Interviewer: The target is cyclic pyranopterin monophosphate synthase from Trichlorobacter lovleyi: MNFNHFDEQGHAVMVDVSSKQETMRTATAAADVIMSAELLAAIARKSVSKGDVLGVARLAGIMAAKKTDDLIPLSHPLSLHSVSIEFDQDPAACRIQARCTVRAFERTGVEMEAMTGAAVAALTIYDMCKGTDKSISIANIRLLYKEGGKSGLYRREEAA

The starting minibinder is: SDEGDRRRLRRFLERLGAALKAERQQVLRKKAELGADNPHLQEMLADVLKIEREVRRFMRLYFG

In silico complex, binder last:
């Protein structure tokens, strides 16, 4: 018996997705890592002592996105989906943005996979660099974009 | 420690590689079932293969 939601008495009930149409689902989420200007430059040059920080963080985020149904209790298992992670460095804001995009042909959205991937990529940057920069922090884990399904298109408006 | 960090990274890469191999096998089974020309399965195979190559590159770079 599979449980996805709870009724008004608190009993778990299975959400019936059999009537939903499989469509291409896309979601992009982001997380910001705030750090010193010196660390950001070192990451760009790949001169941090623990190696290629962004490369390792990308792989960690990809793994996390693929394991989301193990971590988020009400997330549906996805059969097959593509995951990509990109980083944008903003020296003026002393920030690296980790963006995770997930695409799947499915009956449910992929927002939680994108959110989990971005969050874990950011956590990996934090973990690899916390010994070098004690002030490093993670902020602003959020959905940027989603497309597909009944809820349609969502795009978050953000300043550049 | 640097040696502890290296051991943990190696273990992570091995686990990710195993997961990707399993997913590649699932994609190939689906392609046999649904037809080789399914564009979603072609995209997913390309993605898995790309990430598998990245894992192998990291293994060589850090562990020879």
């Amino acid at each position: 018996m599979n449980f996805n939601h709870f009724d008004e008495q608190g009993h778990a009930v299975m959400v019936d997705v059999s009537s939903k149409q499989e469509t291409m689902r896309t979601a992009t989420a982001a997380a910001d890592v705030i750090m010193s200007a010196e660390l950001l430059a070192a990451i760009a040059r790949k001169s941090v002592s623990k190696g290629d920080v962004l490369g390792v963080a990308r792989l960690a985020g990809i793994m996390a996105a693929k394991k989301t149904d193990d971590l988020i209790p009400l997330s549906h298992p996805l059969s097959l989906h593509s995951v990509s992670i990109e980083f944008d460095q903003d020296p003026a804001a002393c920030r690296i943005q980790a963006r995770c995009t997930v695409r799947a042909f499915e009956r449910t959205g992929v927002e939680m996979e994108a959110m989990t991937g971005a969050a874990v990529a950011a956590l990996t940057i934090y973990d690899m660099c916390k010994g070098t920069d004690k002030s490093i922090s993670i902020a602003n884990i959020r959905l940027l974009y989603k497309e597909g399904g009944k809820s349609g298109l969502y795009r978050r408006e953000e300043a550049a | 420690s640097d040696e502890g960090d290296r051991r943990r990274l190696r273990r992570f890469l091995e686990r990710l590689g195993a997961a990707l191999k399993a997913e590649r096998q699932q994609v190939l089974r689906k392609k046999a079932e649904l037809g080789a020309d399914n564009p979603h399965l072609q995209e997913m195979l390309a993605d898995v293969l790309k990430i598998e190559r990245e894992v192998r590159r990291f293994m060589r770079l850090y562990f020879g």

Designer: All structures and outcomes here are computed predictions, not measurements.

Interviewer: What happens when the binder's Glu54 changes to Tyr?

Designer: The design ranks far lower than the start, which remains the baseline. Glu54, on the binder's second helix, forms a salt bridge with target Arg58 and rests against target Leu59. Tyrosine is bulkier and uncharged and may fit poorly there, but the variant has no reliable pose to confirm that.

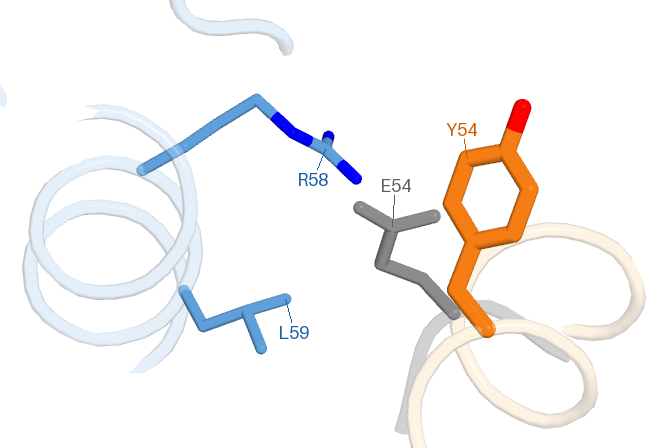
Glu54 to Tyr is overlaid on the baseline pose near target Arg58 and Leu59, with the old side chain gray, the new orange and target residues blue. Each close-up shows one of several predicted models, with close polar atoms joined by dashes; some don't hold up in repeat predictions, and the text doesn't count them.

Interviewer: How about Leu13 to Met, Leu16 to Val and Glu23 to Lys?

Designer: Together they rank much worse. In the baseline, Leu13 grazes target Leu59, Leu16 covers target Leu59 and Met63, and Glu23 pairs with target Lys66. Facing one lysine with another could cause repulsion, though the new pose is uncertain and no change is isolated.

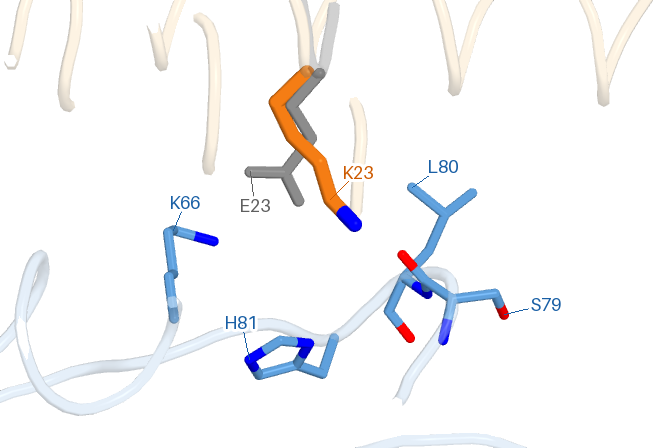
Glu23 to Lys is overlaid on the baseline pose near target Lys66 and Leu80.

Interviewer: And Asp47 to Asn?

Designer: It ranks about the same, so the baseline stays. Both side chains touch target Ser82, and asparagine adds a hydrogen bond to the backbone of target Val83. Nearby contacts shift without net benefit, suggesting that the negative charge is dispensable here.

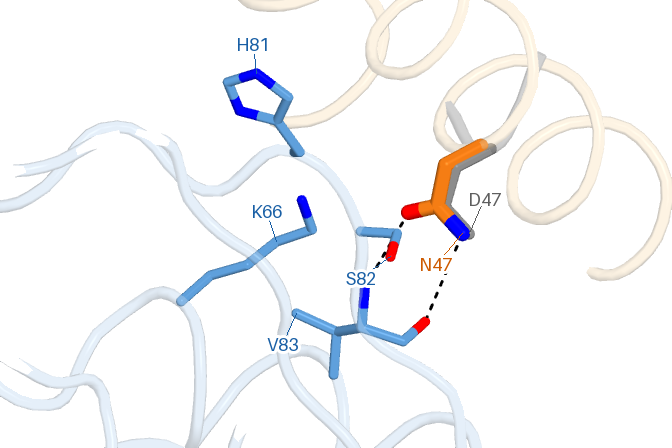
Asp47 to Asn is shown beside target Ser82 and Val83.

Interviewer: What do Arg15 to Gln, Lys30 to Met and Glu43 to Phe do?

Designer: That design ranks far lower. Binder positions 15 and 30 only skim the target, before and after. Glu43 loses its salt bridge to target Arg103, and the phenylalanine instead lies against that arginine and target Ser82. The lost charge pair is a plausible cause, although three changes come together.

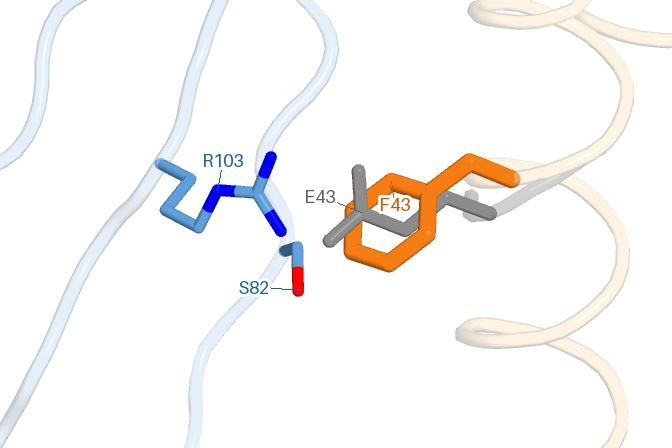
Glu43 to Phe is shown with target Ser82 and Arg103.

Interviewer: What about Val27 to Glu with Glu54 to Asp?

Designer: The pair ranks much worse and gives no dependable pose. Val27 normally touches target Leu80, a nonpolar neighbor unlikely to welcome a charge. Aspartate keeps the charge at binder position 54 but shortens its reach. Either change could be responsible.

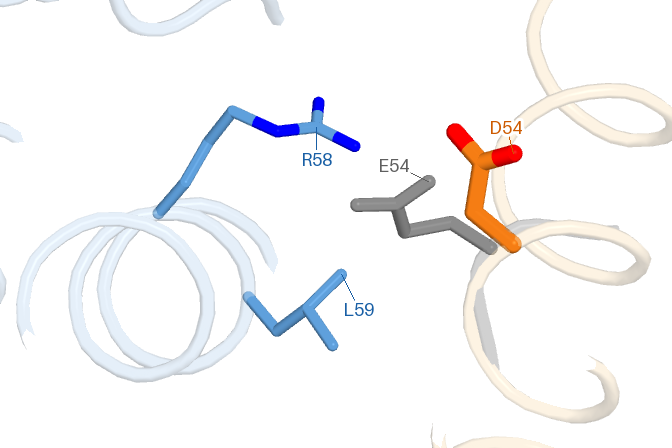
Glu54 to Asp is placed on the baseline pose beside target Arg58 and Leu59.

Interviewer: And Glu54 to Gln with Val55 to Met?

Designer: This also ranks far lower. Glutamine has roughly glutamate's shape but cannot form its salt bridge with target Arg58, while methionine lengthens a side chain that only brushes target Leu59. With the binder's placement unresolved, the contacts cannot separate their effects.

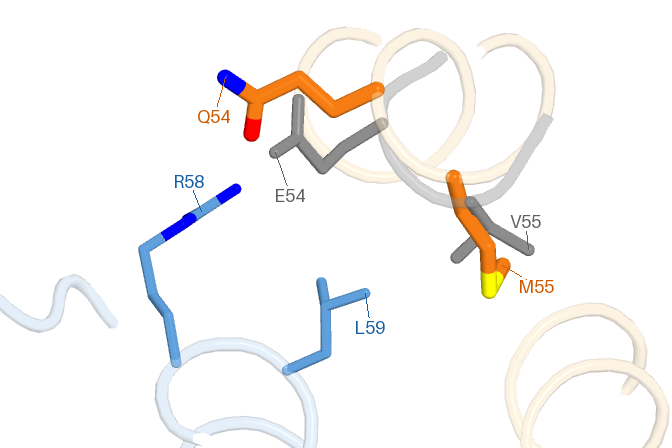
Glu54 to Gln and Val55 to Met are overlaid on the baseline pose near target Arg58 and Leu59.

Interviewer: How do Met44 to Ile and Asp47 to Val fare?

Designer: They rank far worse. Met44 lies against target Leu80 and His81, and Asp47 against target Ser82. Both replacements branch close to the backbone, which might suit the helix or this surface poorly, but there is no trustworthy pose to check.

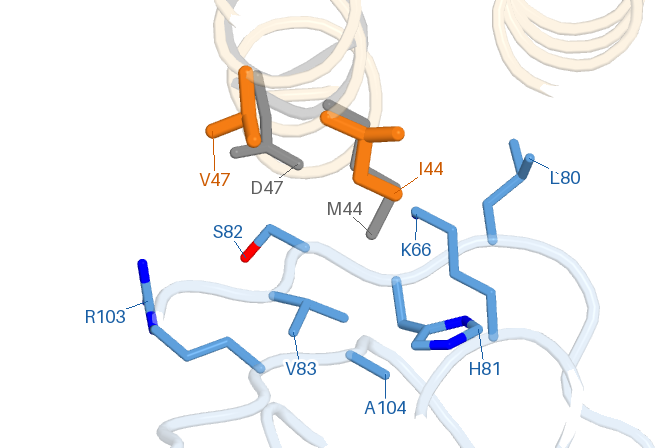
Met44 to Ile and Asp47 to Val are placed on the baseline pose near target Leu80, His81 and Ser82.

Interviewer: What about His40 to Phe and Met44 to Tyr?

Designer: Again the design ranks much lower, so the start is still the baseline. His40 touches target Met24 and Phe105, while flexible Met44 meets target Leu80 and His81. Two larger, rigid side chains may crowd this patch, though the resulting pose is too uncertain to tell.

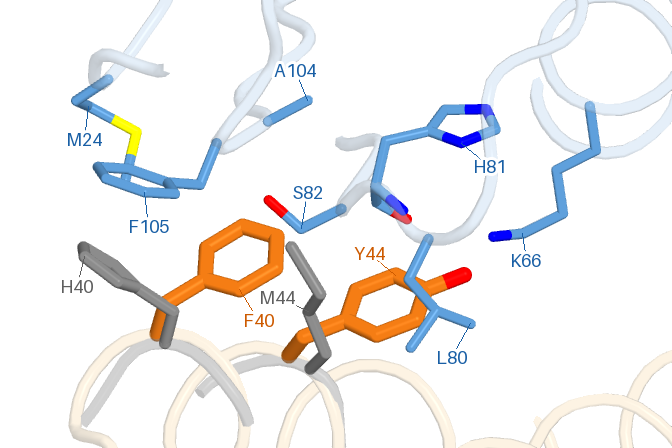
His40 to Phe and Met44 to Tyr are overlaid on the baseline pose near target Met24, Leu80, His81 and Phe105.

Interviewer: And Leu16 to Asp alone?

Designer: It ranks about level and is not kept. Aspartate gives up leucine's contact with target Leu59, retains target Met63 and forms a salt bridge with target Lys67. Binder Leu20 also comes against that methionine. These gains may offset the lost nonpolar contact.

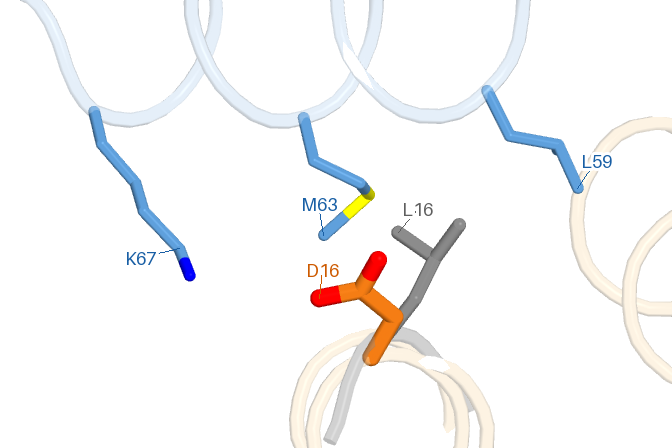
Leu16 to Asp is shown with target Leu59, Met63 and Lys67.

Interviewer: What comes of Ala19 to Glu, Asp47 to Phe and Phe58 to Tyr?

Designer: This design ranks higher and becomes the baseline. Where alanine has no lasting contact, Glu19 forms a salt bridge with target Lys67. Phe47 spreads beyond target Ser82 to its neighbors His81 and Val83. Tyr58 keeps the ring's packing and adds a hydrogen bond to target Asp52. Any of the three could contribute.

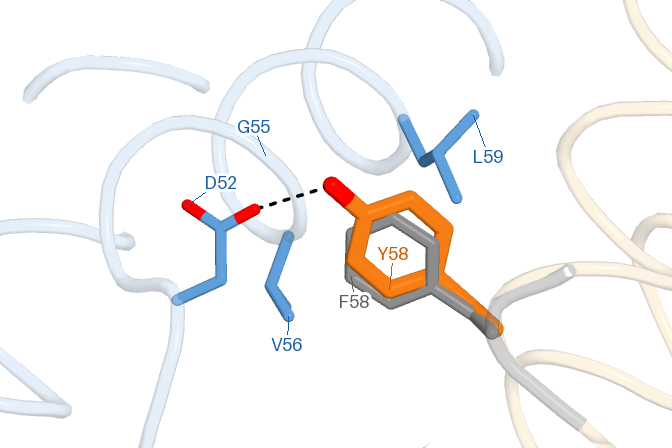
Phe58 to Tyr is shown among target Asp52, Gly55, Val56 and Leu59.

Interviewer: From there, what about Glu19 to Pro, Phe47 to Asn and Tyr62 to Asn?

Designer: They rank far lower and are dropped. Pro19 loses the salt bridge to target Lys67 and may distort the first helix. Asn47 trades broad packing for a hydrogen bond to the backbone of target Val83. Tyr62 bonds to the backbone of target Lys50 and Asp52 and covers target Gly51 and Val56, whereas Asn62 hardly reaches that loop. The cost may be shared.

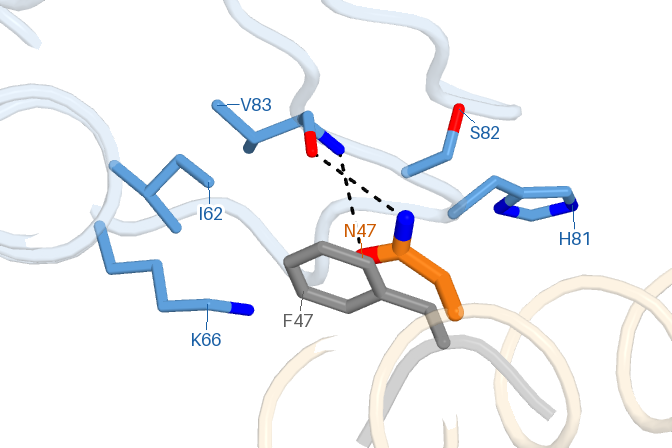
Phe47 to Asn is shown beside target His81, Ser82 and Val83.

Interviewer: And Tyr58 to Leu by itself?

Designer: It ranks better, and Leu58 joins the baseline. Leucine still touches target Asp52, Val56 and Leu59, but loses tyrosine's hydrogen bond and its contact with target Gly55. Elsewhere, binder Phe47 gains target Ile62, while binder Glu54 loses its salt bridge to target Arg58. Neither lost polar interaction seems essential here. Leucine may let the helices settle more comfortably, though the contacts do not clearly explain the gain.

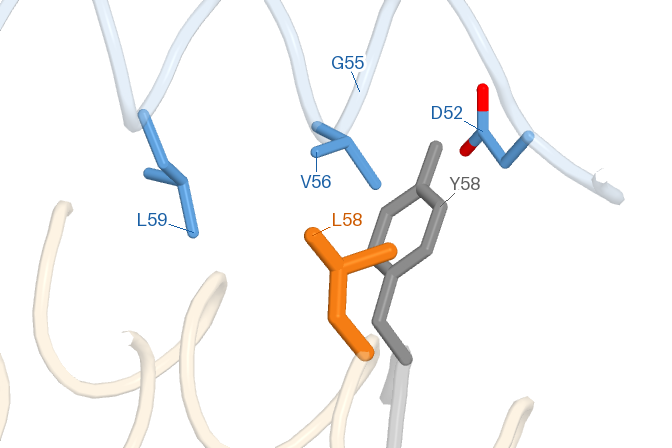
Tyr58 to Leu is shown with target Asp52, Gly55, Val56 and Leu59.

Interviewer: How about Leu16 to Ser with Phe47 to Asp?

Designer: The pair ranks higher, and both changes carry forward. Ser16 keeps contact with target Met63 but releases target Leu59. Asp47 covers less surface than the ring but hydrogen bonds to the backbone of target Val83. Meanwhile, binder Leu20, Met44 and Val55 gain contacts with target Met63, Leu80 and Leu59, respectively. Smaller side chains may let others pack closer, but neither change can be credited alone.

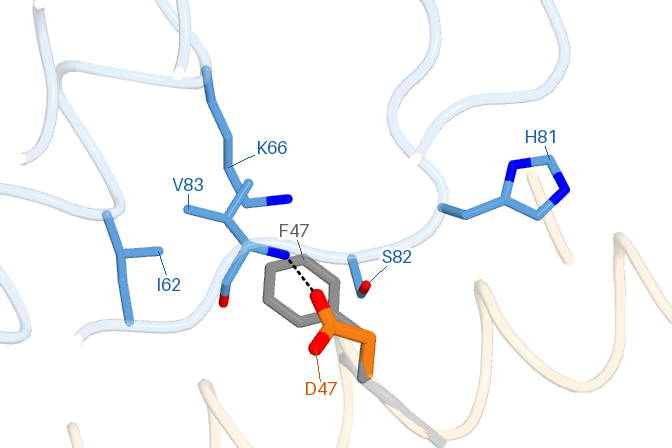
Phe47 to Asp is shown near target Ile62, His81, Ser82 and Val83.

Interviewer: What about Glu19 to Ile, Glu33 to Arg and Ile51 to Thr?

Designer: The ranking is essentially unchanged, and the baseline holds. Ile19 still touches target Met63 but has no salt bridge to target Lys67. Thr51 only grazes target Ile62, where isoleucine packs, and binder position 33 has no steady contact either way. Binder Phe12 regains target Met63, which might compensate.

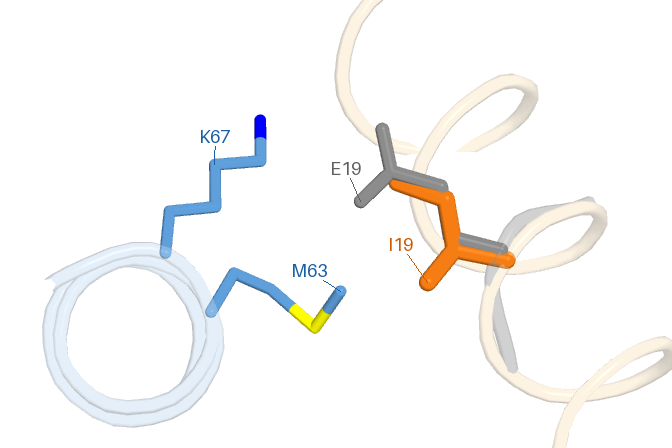
Glu19 to Ile is shown with target Met63 and Lys67.

Interviewer: And Asp5 to Glu with Asp47 to Asn?

Designer: This ranks about the same, so neither is adopted. Glu5 preserves the salt bridge to target Lys50. Asn47, like aspartate, touches target Ser82 and bonds to the backbone of target Val83. Each replacement appears to do its predecessor's job.

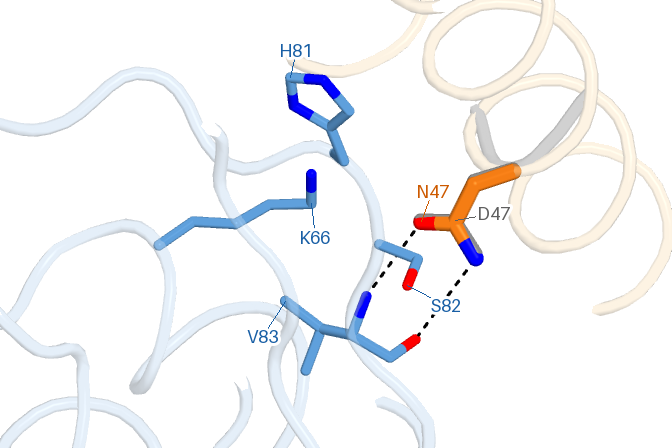
Asp47 to Asn is shown near target His81, Ser82 and Val83.

Interviewer: What if Asp5 to Glu comes with Glu19 to Gln?

Designer: It ranks alongside the baseline, which stays. The pairing with target Lys50 survives again. Gln19 keeps contact with target Met63 but loses the salt bridge to target Lys67, another sign that this bridge is optional in this baseline.

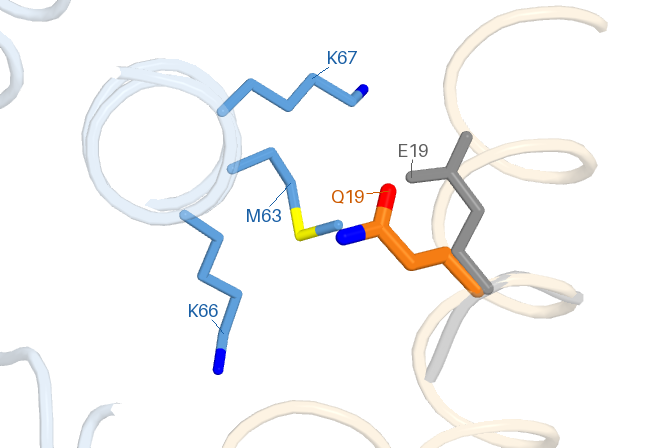
Glu19 to Gln is shown near target Met63, Lys66 and Lys67, with the baseline binder overlaid on the new pose.

Interviewer: How do Glu54 to Pro, Leu61 to Tyr and Tyr62 to Trp fare?

Designer: They rank worse and are not kept. Glu54 now sits near the like-charged target Asp52, and proline removes that encounter but may disrupt the helix. Tyr61 packs against target Lys50 and Asp52, where leucine makes little contact. Trp62 touches that aspartate but loses tyrosine's backbone hydrogen bonds, and binder Arg57 loses its salt bridge to the same residue. Helix strain or the lost polar contacts could outweigh the added packing.

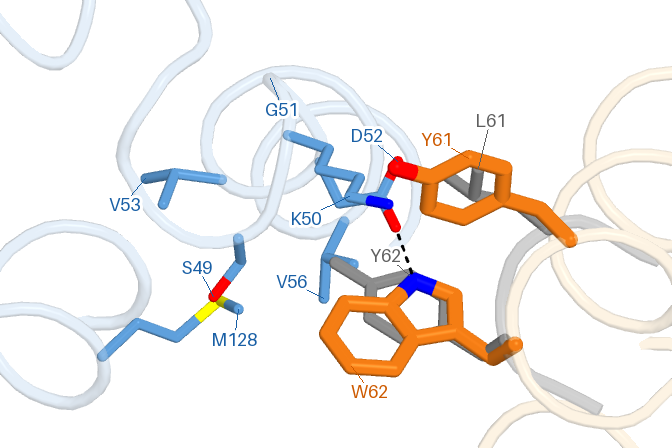
Tyr62 to Trp and Leu61 to Tyr are shown with target Lys50, Gly51, Asp52 and Val56.

Interviewer: And Leu58 to Val?

Designer: The two rank about equally, so leucine stays. The shorter valine keeps contact with target Leu59 but loses target Gly55 and Val56. Binder Glu54 returns to its salt bridge with target Arg58, away from target Asp52, perhaps balancing that loss.

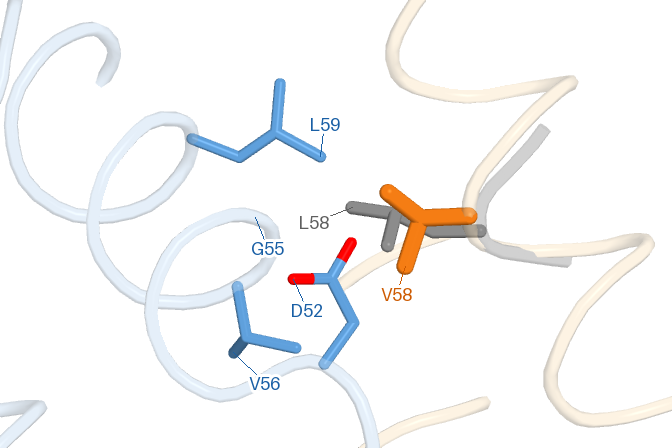
Leu58 to Val is shown with target Gly55, Val56 and Leu59.

Interviewer: Which design comes out best overall?

Designer: The one carrying Leu16 to Ser, Ala19 to Glu and Phe58 to Leu, with position 47 back at aspartate. It ranks far higher than the start, and its interface is predicted with confidence: SDEGDRRRLRRFLERSGAELKAERQQVLRKKAELGADNPHLQEMLADVLKIEREVRRLMRLYFG

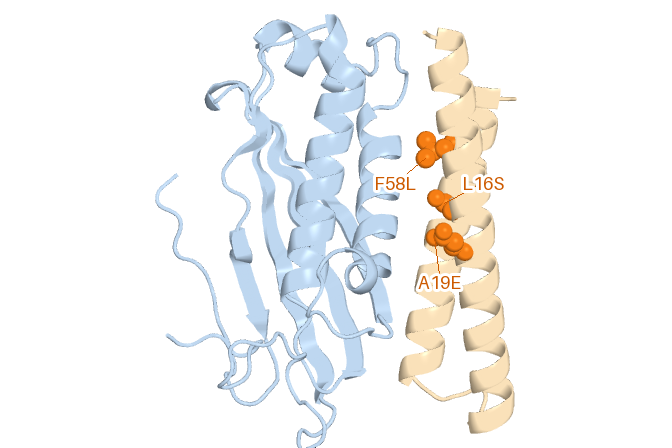
The final complex shows the target in pale blue and the binder in pale orange, with side chains that differ from the start as orange spheres.

Interviewer: What does this target want from a binder?

Designer: The predictions favor nonpolar cover over the target helix bearing Val56, Leu59, Ile62 and Met63, supplied by binder Leu9, Phe12, Leu20, Ile51, Val55 and Leu58. At binder position 58, leucine outranks tyrosine, and valine does about as well as leucine. Small polar residues suit positions 16 and 47, with Asp or Asn at 47 reaching the target's backbone.

Around that core, favored designs keep acidic binder residues at 5, 23 and 43, facing target Lys50, Lys66 and Arg103, while the charge at 19 appears optional. They also keep binder His40 and Met44 against target His81, and binder Tyr62 bonded to the backbone of target Lys50 and Asp52. Every design replacing binder Glu54 ranks lower, although its salt bridge comes and goes.

The predictions disfavor prolines within the binder's helices, lysine at 23, new aromatic rings at 40, 43 and 44, and replacing Tyr62, though these cautions all rest on changes made in combination.